Interface mutations in a nanobody against a Paenibacillus phage tail fiber protein

The starting design is a 121-residue nanobody that lays its CDR3 along a strand and the neighbouring loops of a Paenibacillus phage tail fiber protein. Nothing was tested in a lab: structures and outcomes alike are computed.

Target: MAALTNYAEARLLNYLFRTGNVYVALYKTNPSDSNTGEEVSGGSYARQLISFGDPTQIADKGTIKNSSDVVFPVATAEWGTIAYVGVTDAATGGNLLAYKAVTNPRAVLISDRVRFLSNEFSVEID

Starting nanobody: EVQLVESGGGLVQPGGSLRLSCAASGRTSRIYEMGWFRQAPGKGRELVASIDLRDGDTYYPDSVEGRFTISRDNAKRMVYLQMNSLRAEDTAVYYCAAMEHLSEFDTWRYWGQGTQVTVSS

Predicted complex (target, then binder):
Amino acid sequence: MAALTNYAEARLLNYLFRTGNVYVALYKTNPSDSNTGEEVSGGSYARQLISFGDPTQIADKGTIKNSSDVVFPVATAEWGTIAYVGVTDAATGGNLLAYKAVTNPRAVLISDRVRFLSNEFSVEID
Amino acid sequence: EVQLVESGGGLVQPGGSLRLSCAASGRTSRIYEMGWFRQAPGKGRELVASIDLRDGDTYYPDSVEGRFTISRDNAKRMVYLQMNSLRAEDTAVYYCAAMEHLSEFDTWRYWGQGTQVTVSS
């Protein structure tokens, strides 16, 4: 299996995450590579548009980060404990492009807010 | 840590107005949103207004929309709740709260001690 160069990593990141609209989705269970996890539903929950900046190299990995805050609506129902986050290519349905485990999962109760500040949401490739 | 102190509560007749104030002090660098909750006796706490301290975006539930207005003065580290057209069901203890950003998620971490609002006919 060949390793990707820095140039190829950047090209793939630009292609997957910066040529069309992509969205953050929240998951209660591991979506896996087959997108079989339980996504949050109900209340005010909706996937949120995310914009990524230019790819850079961080610790020898191609990396992109969100260029502005991603702020979910105030929760109007219990969303449950969010264990994973993902990036999809559509606001509903679509395809899961990337996902990762949340470092410190938390229950999201009525009135809570989920927020990723600029540069806090990253995708890596190496 | 962050300390929040509310003021401005009191007794008011239905249809009247009150303005609540919340002063924030301490380490506020991780506070990106503030809000007001209320709790009537025997009921749970209910968010009635919030404001994003960076861009000024606000949220109100339907129960107070059009009657309550949250505003901020970042230089003074103050948040205000203007309550108009008050009704008996608005009677509650009102709490200022601050949402701390710690990682991937925000949480309502800091709370004031509350100020009583009583709307009596």

Numbering is sequential along each chain, and mutations are always in the binder. Binder Glu33, Asp52 and Asp106 form salt bridges with target Arg115, and Glu33 also reaches target Arg113. Binder Phe105 rests on a largely nonpolar patch around target Ile82 and Val102, while Phe37, Leu47 and Trp108 gather around target Ser111. This design is the first baseline.

In terms of predicted binding, Tyr59 to Ser, Asp106 to Ser and Trp108 to Asp are a large step backward. The old side chains met target Val74, Arg115 and Ser111, respectively. Losing two rings and a salt bridge may be too much at once, but there is no reliable pose to check.

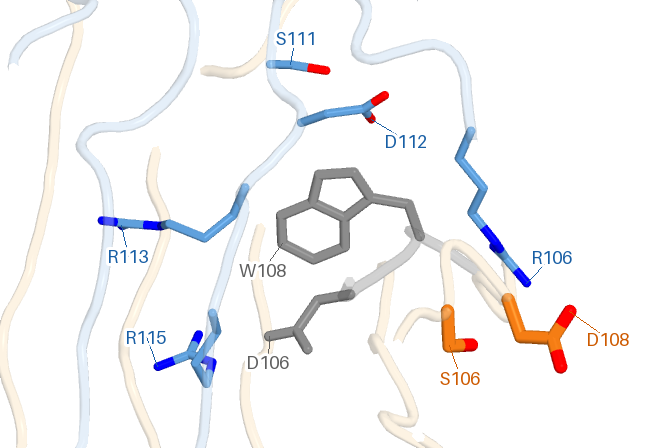
Asp106 to Ser and Trp108 to Asp, overlaid on the earlier pose near target Ser111 and Arg115, with old side chains gray, new ones orange and target residues blue. Dashes in these pictures mark polar contacts in a single prediction; the text goes by what most predictions agree on, which may be fewer bonds.

For Met99 to Trp, His101 to Phe and Phe105 to Tyr, the prediction is a large loss of affinity. No convincing placement emerges. Plausibly, Trp crowds target Asp112 and Arg113, Phe gives up the histidine's hydrogen bond to target Glu120, and Tyr brings a hydroxyl into a greasy site.

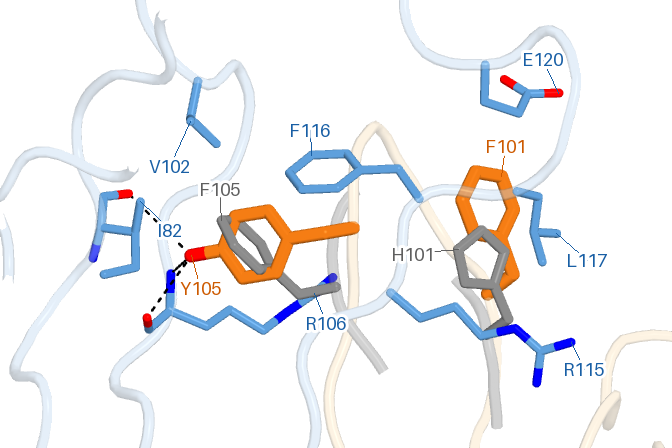
Phe105 to Tyr and His101 to Phe, with target Ile82, Val102 and Glu120.

It would seem that His101 to Asp, Glu104 to Leu and Phe105 to Leu leave predicted affinity lower. The pose changes. Asp101 pairs with target Arg115, Leu104 takes over the patch Phe105 held, and Leu105 moves toward target Phe116 and Phe121. The patch seems to attract nonpolar side chains, even in this less favored arrangement.

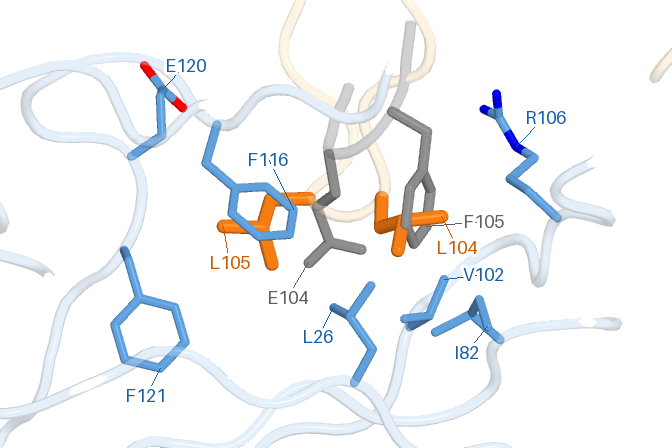
Glu104 to Leu and Phe105 to Leu, with target Ile82, Val102, Phe116 and Phe121.

Thr107 to Gln is a large improvement in modelled binding and becomes the baseline. Both side chains only graze target Arg106, and binder Glu33 gains some packing against target Arg113. These contacts do not explain so big an effect.

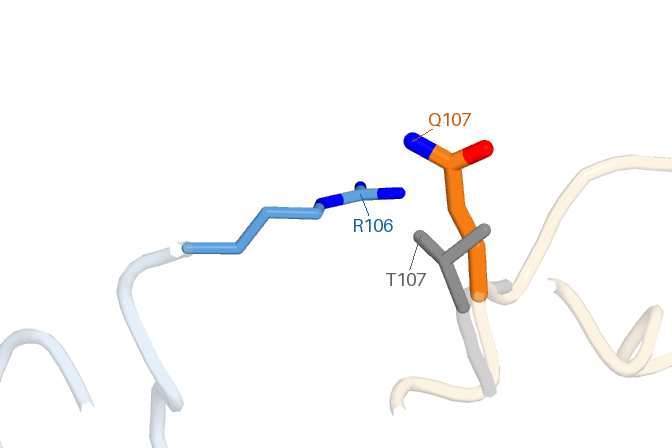
Thr107 to Gln beside target Arg106.

The predicted outcome of Glu33 to Asp, Glu104 to Phe and Asp106 to Leu is a gain of affinity, and all are carried forward. Glu104 lay against target Phe116, and Phe now adds target Val85, Val102 and Val114, probably a better match for that nonpolar surface. Leu106 gives up a salt bridge but still packs along target Arg113 and Arg115, whose stems are hydrocarbon. Both positions keep their backbone hydrogen bonds to these arginines. Asp33 retains only the bridge to Arg115, and binder His101 lets go of target Glu120. The individual contributions cannot be separated.

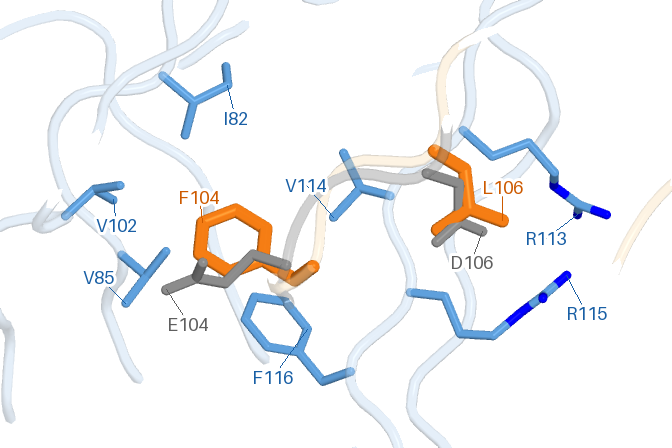
Glu104 to Phe and Asp106 to Leu, with target Val85, Val102, Arg113, Arg115 and Phe116.

Asp52 to Glu, Phe105 to Asn and Leu106 to Met appear to leave predicted affinity far lower. Glu52 keeps the bridge to target Arg115, but Met106 loses the backbone hydrogen bond to target Arg113. Where Phe105 covered target Ile82, Val102, Pro105 and Val108, small, polar Asn merely brushes target Arg106, a likely source of the loss.

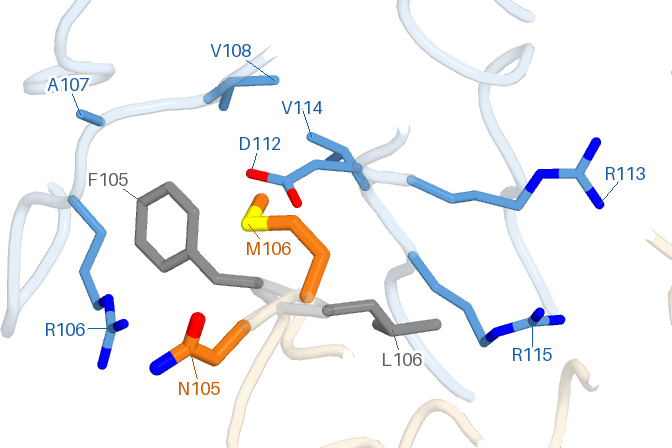
Phe105 to Asn and Leu106 to Met, with target Arg106, Val108 and Arg113.

For computed binding, Leu53 to Thr, Phe104 to Glu and Leu106 to Asp are a step backward. Position 53 has no lasting contact either way, and the other two mutations restore starting residues. Asp106 regains its bridge to target Arg115, while Glu104 loses the target valines. This suggests that nonpolar packing across this pair is worth more than the extra charge pairing.

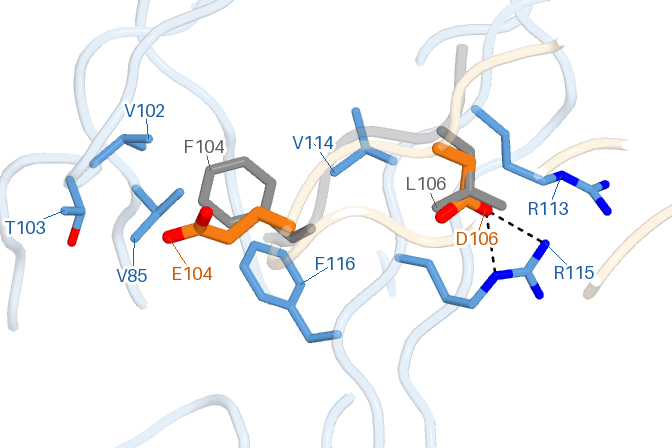
Phe104 to Glu and Leu106 to Asp, with target Val85, Val102, Val114 and Arg115.

With Tyr32 to Arg, Arg54 to Tyr and Tyr59 to Thr, the prediction is a steep loss of affinity. Position 32 leaves target Leu117 and puts a positive charge beside target Arg115. Position 54 loses its bridge to target Asp69, and position 59 loses target Val74. Binder Asp33 and Asp52 also release Arg115, so the surrounding charge network seems to unravel.

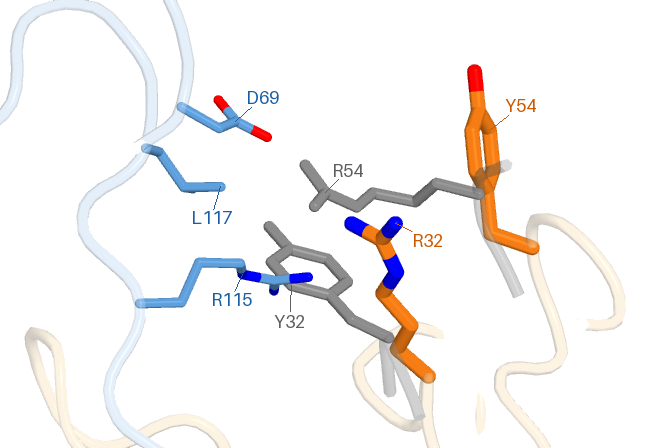
Arg54 to Tyr and Tyr32 to Arg, with target Asp69, Arg115 and Leu117.

Tyr32 to His, Arg54 to Phe and Tyr59 to Leu look to leave predicted affinity much lower. His32 hydrogen bonds to target Arg115, yet the same contacts with target Leu117, Asp69 and Val74 disappear, as do both bridges to Arg115. Repulsion from Arg32 is therefore unlikely to be the whole explanation for the previous design.

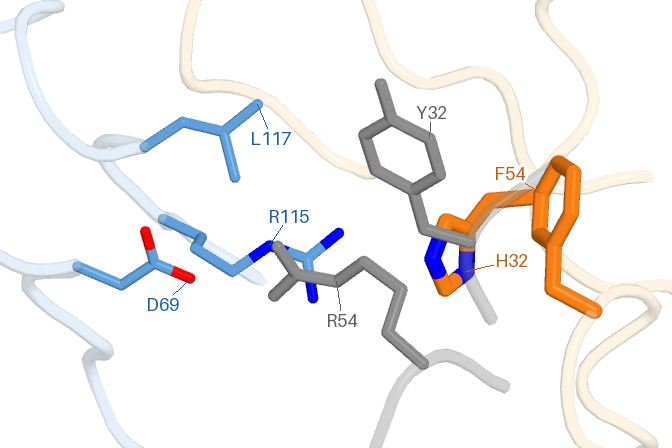
Tyr32 to His and Arg54 to Phe, with target Asp69, Arg115 and Leu117.

In modelled binding, Phe105 to Ser is a major setback. No dependable pose remains. As a lone mutation it shows that this position matters, presumably because serine cannot cover the patch around target Ile82, Val102 and Val108.

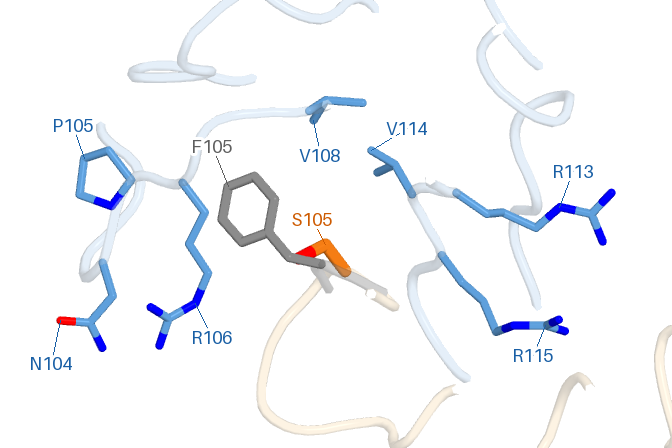
Phe105 to Ser, with target Pro105, Arg106 and Val108.

For Met99 to Gln, Ser103 to Leu and Phe104 to Lys, the expected result is a large loss of affinity. The binder finds no clear placement. Met99 packed against target Asp112 and Arg113, and Ser103 hardly touched the target. Putting a charged lysine where Phe104 met the target valines is one plausible cause.

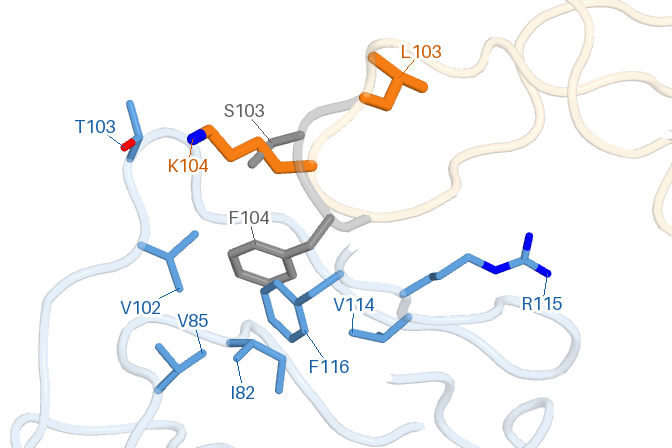
Phe104 to Lys and Ser103 to Leu, with target Val85, Val102, Val114 and Phe116.

It would seem that Leu102 to Pro, Leu106 to Asn and Trp108 to Phe leave predicted affinity far lower. The pose becomes uncertain. Proline may distort the loop where Leu102 met target Arg106, Asn offers the target's arginines little nonpolar surface, and the Phe ring cannot hydrogen bond to target Ser111 as Trp did.

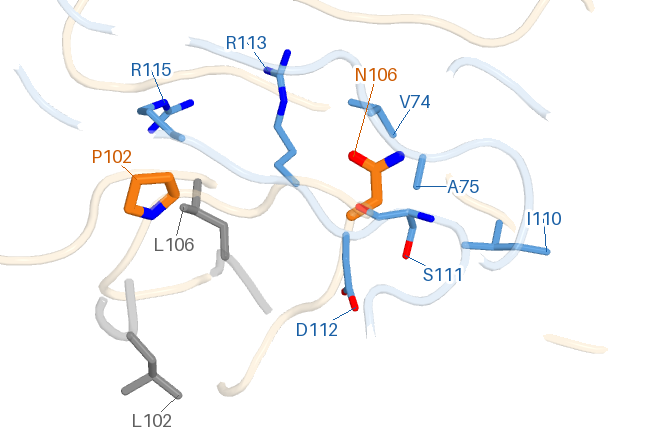
Leu106 to Asn and Leu102 to Pro, overlaid on the earlier pose near target Ser111, Arg113 and Arg115.

Asp33 to Gly, Tyr59 to Arg and Phe105 to Gly are a large step backward in predicted binding. There is no trustworthy pose, but the glycines remove a partner for target Arg115 and the ring that covered target Ile82 and Val102. Arg59 also replaces the ring that lay on target Val74.

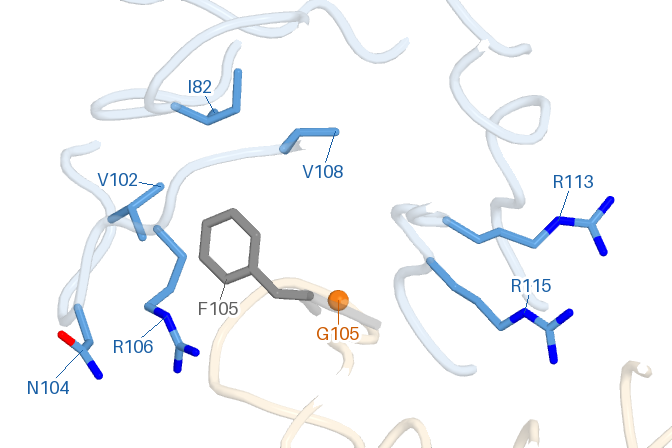
Phe105 to Gly, with target Ile82, Val102 and Val108.

The prediction for Asp33 to Phe, Ser50 to Trp and Asp52 to Glu is a large loss of affinity. Neither Phe33 nor Glu52 bridges to target Arg115, and Trp50, like Ser, only skims target Val74. Packing by binder Leu47, Tyr59 and Met99 is lost too, so the added bulk may hold this face away from the target.

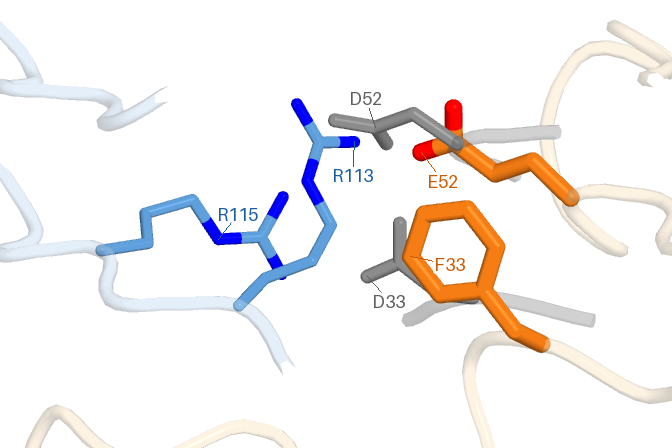
Asp33 to Phe and Asp52 to Glu, with target Arg113 and Arg115.

Met99 to Tyr, Leu102 to Asn and Phe105 to Glu appear to leave predicted affinity much lower. No firm placement results. All three old residues packed against the target, and a carboxylate seems especially ill suited to the nonpolar site Phe105 occupied.

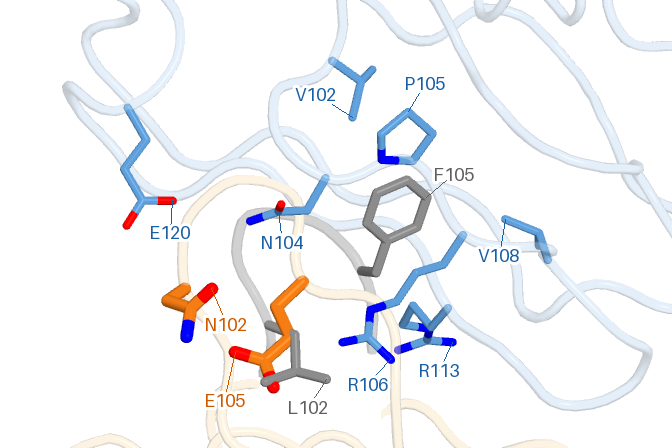
Phe105 to Glu and Leu102 to Asn, with target Val102, Arg106 and Val108.

In terms of predicted binding, Asp52 to Glu, Ser103 to Gly and Trp108 to Tyr are an improvement, and they are kept. Glu52 loses the bridge to target Arg115, Gly103 makes no steady contact, and Tyr108 stays against target Ser111 without the old hydrogen bonds. Binder Asp33 now bridges to target Arg113 as well as Arg115, and Tyr59 adds target Thr76. Glycine might ease the loop's turn, but the contacts leave the gain largely unexplained.

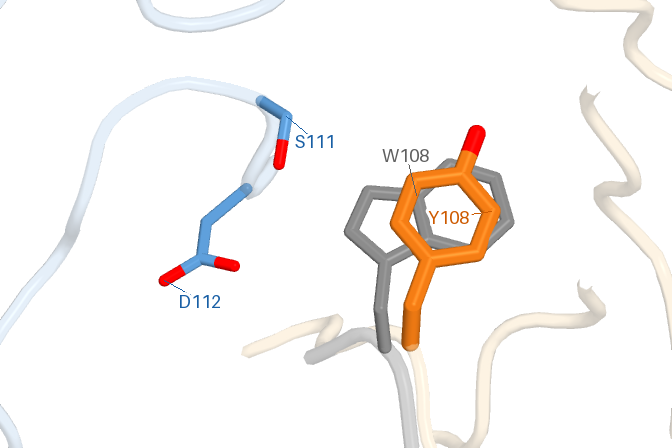
Trp108 to Tyr, with target Ser111 and Asp112.

That design is the best overall, predicted to bind far better than the start and with a confidently modelled interface. It carries Asp33, Glu52, Gly103, Phe104, Leu106, Gln107 and Tyr108.

Final nanobody: EVQLVESGGGLVQPGGSLRLSCAASGRTSRIYDMGWFRQAPGKGRELVASIELRDGDTYYPDSVEGRFTISRDNAKRMVYLQMNSLRAEDTAVYYCAAMEHLGFFLQYRYWGQGTQVTVSS

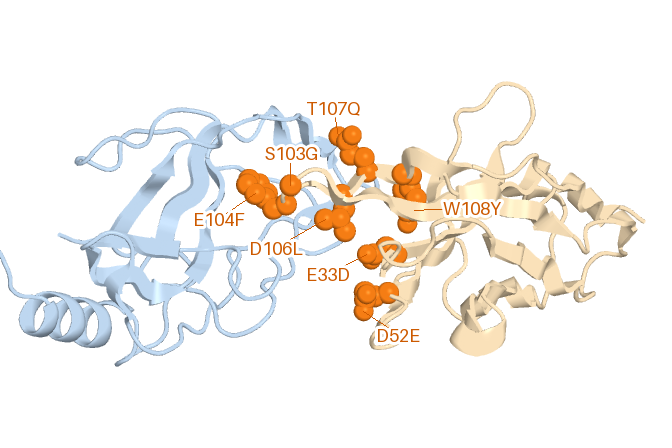
The final complex, with the target pale blue, the binder pale orange and side chains that differ from the start as orange spheres.

For this target, the predictions favor aromatic rings at binder positions 104 and 105, covering the surface formed by target Ile82, Val85, Val102, Val108, Val114 and Phe116. They favor Leu at 106, with CDR3 backbone hydrogen bonds to target Arg113 and Arg115, and an acid at 33 to meet those charges. Gln is preferred over Thr at 107, for unclear reasons.

On evidence from combined mutations only, they also favor keeping binder Tyr32 on target Leu117, Arg54 on target Asp69, Tyr59 on target Val74, and Met99 on target Asp112 and Arg113, with Tyr or Trp at 108 against target Ser111. They disfavor small or polar residues at 105, charge at 104, and bulky rings at 33 and 50 together.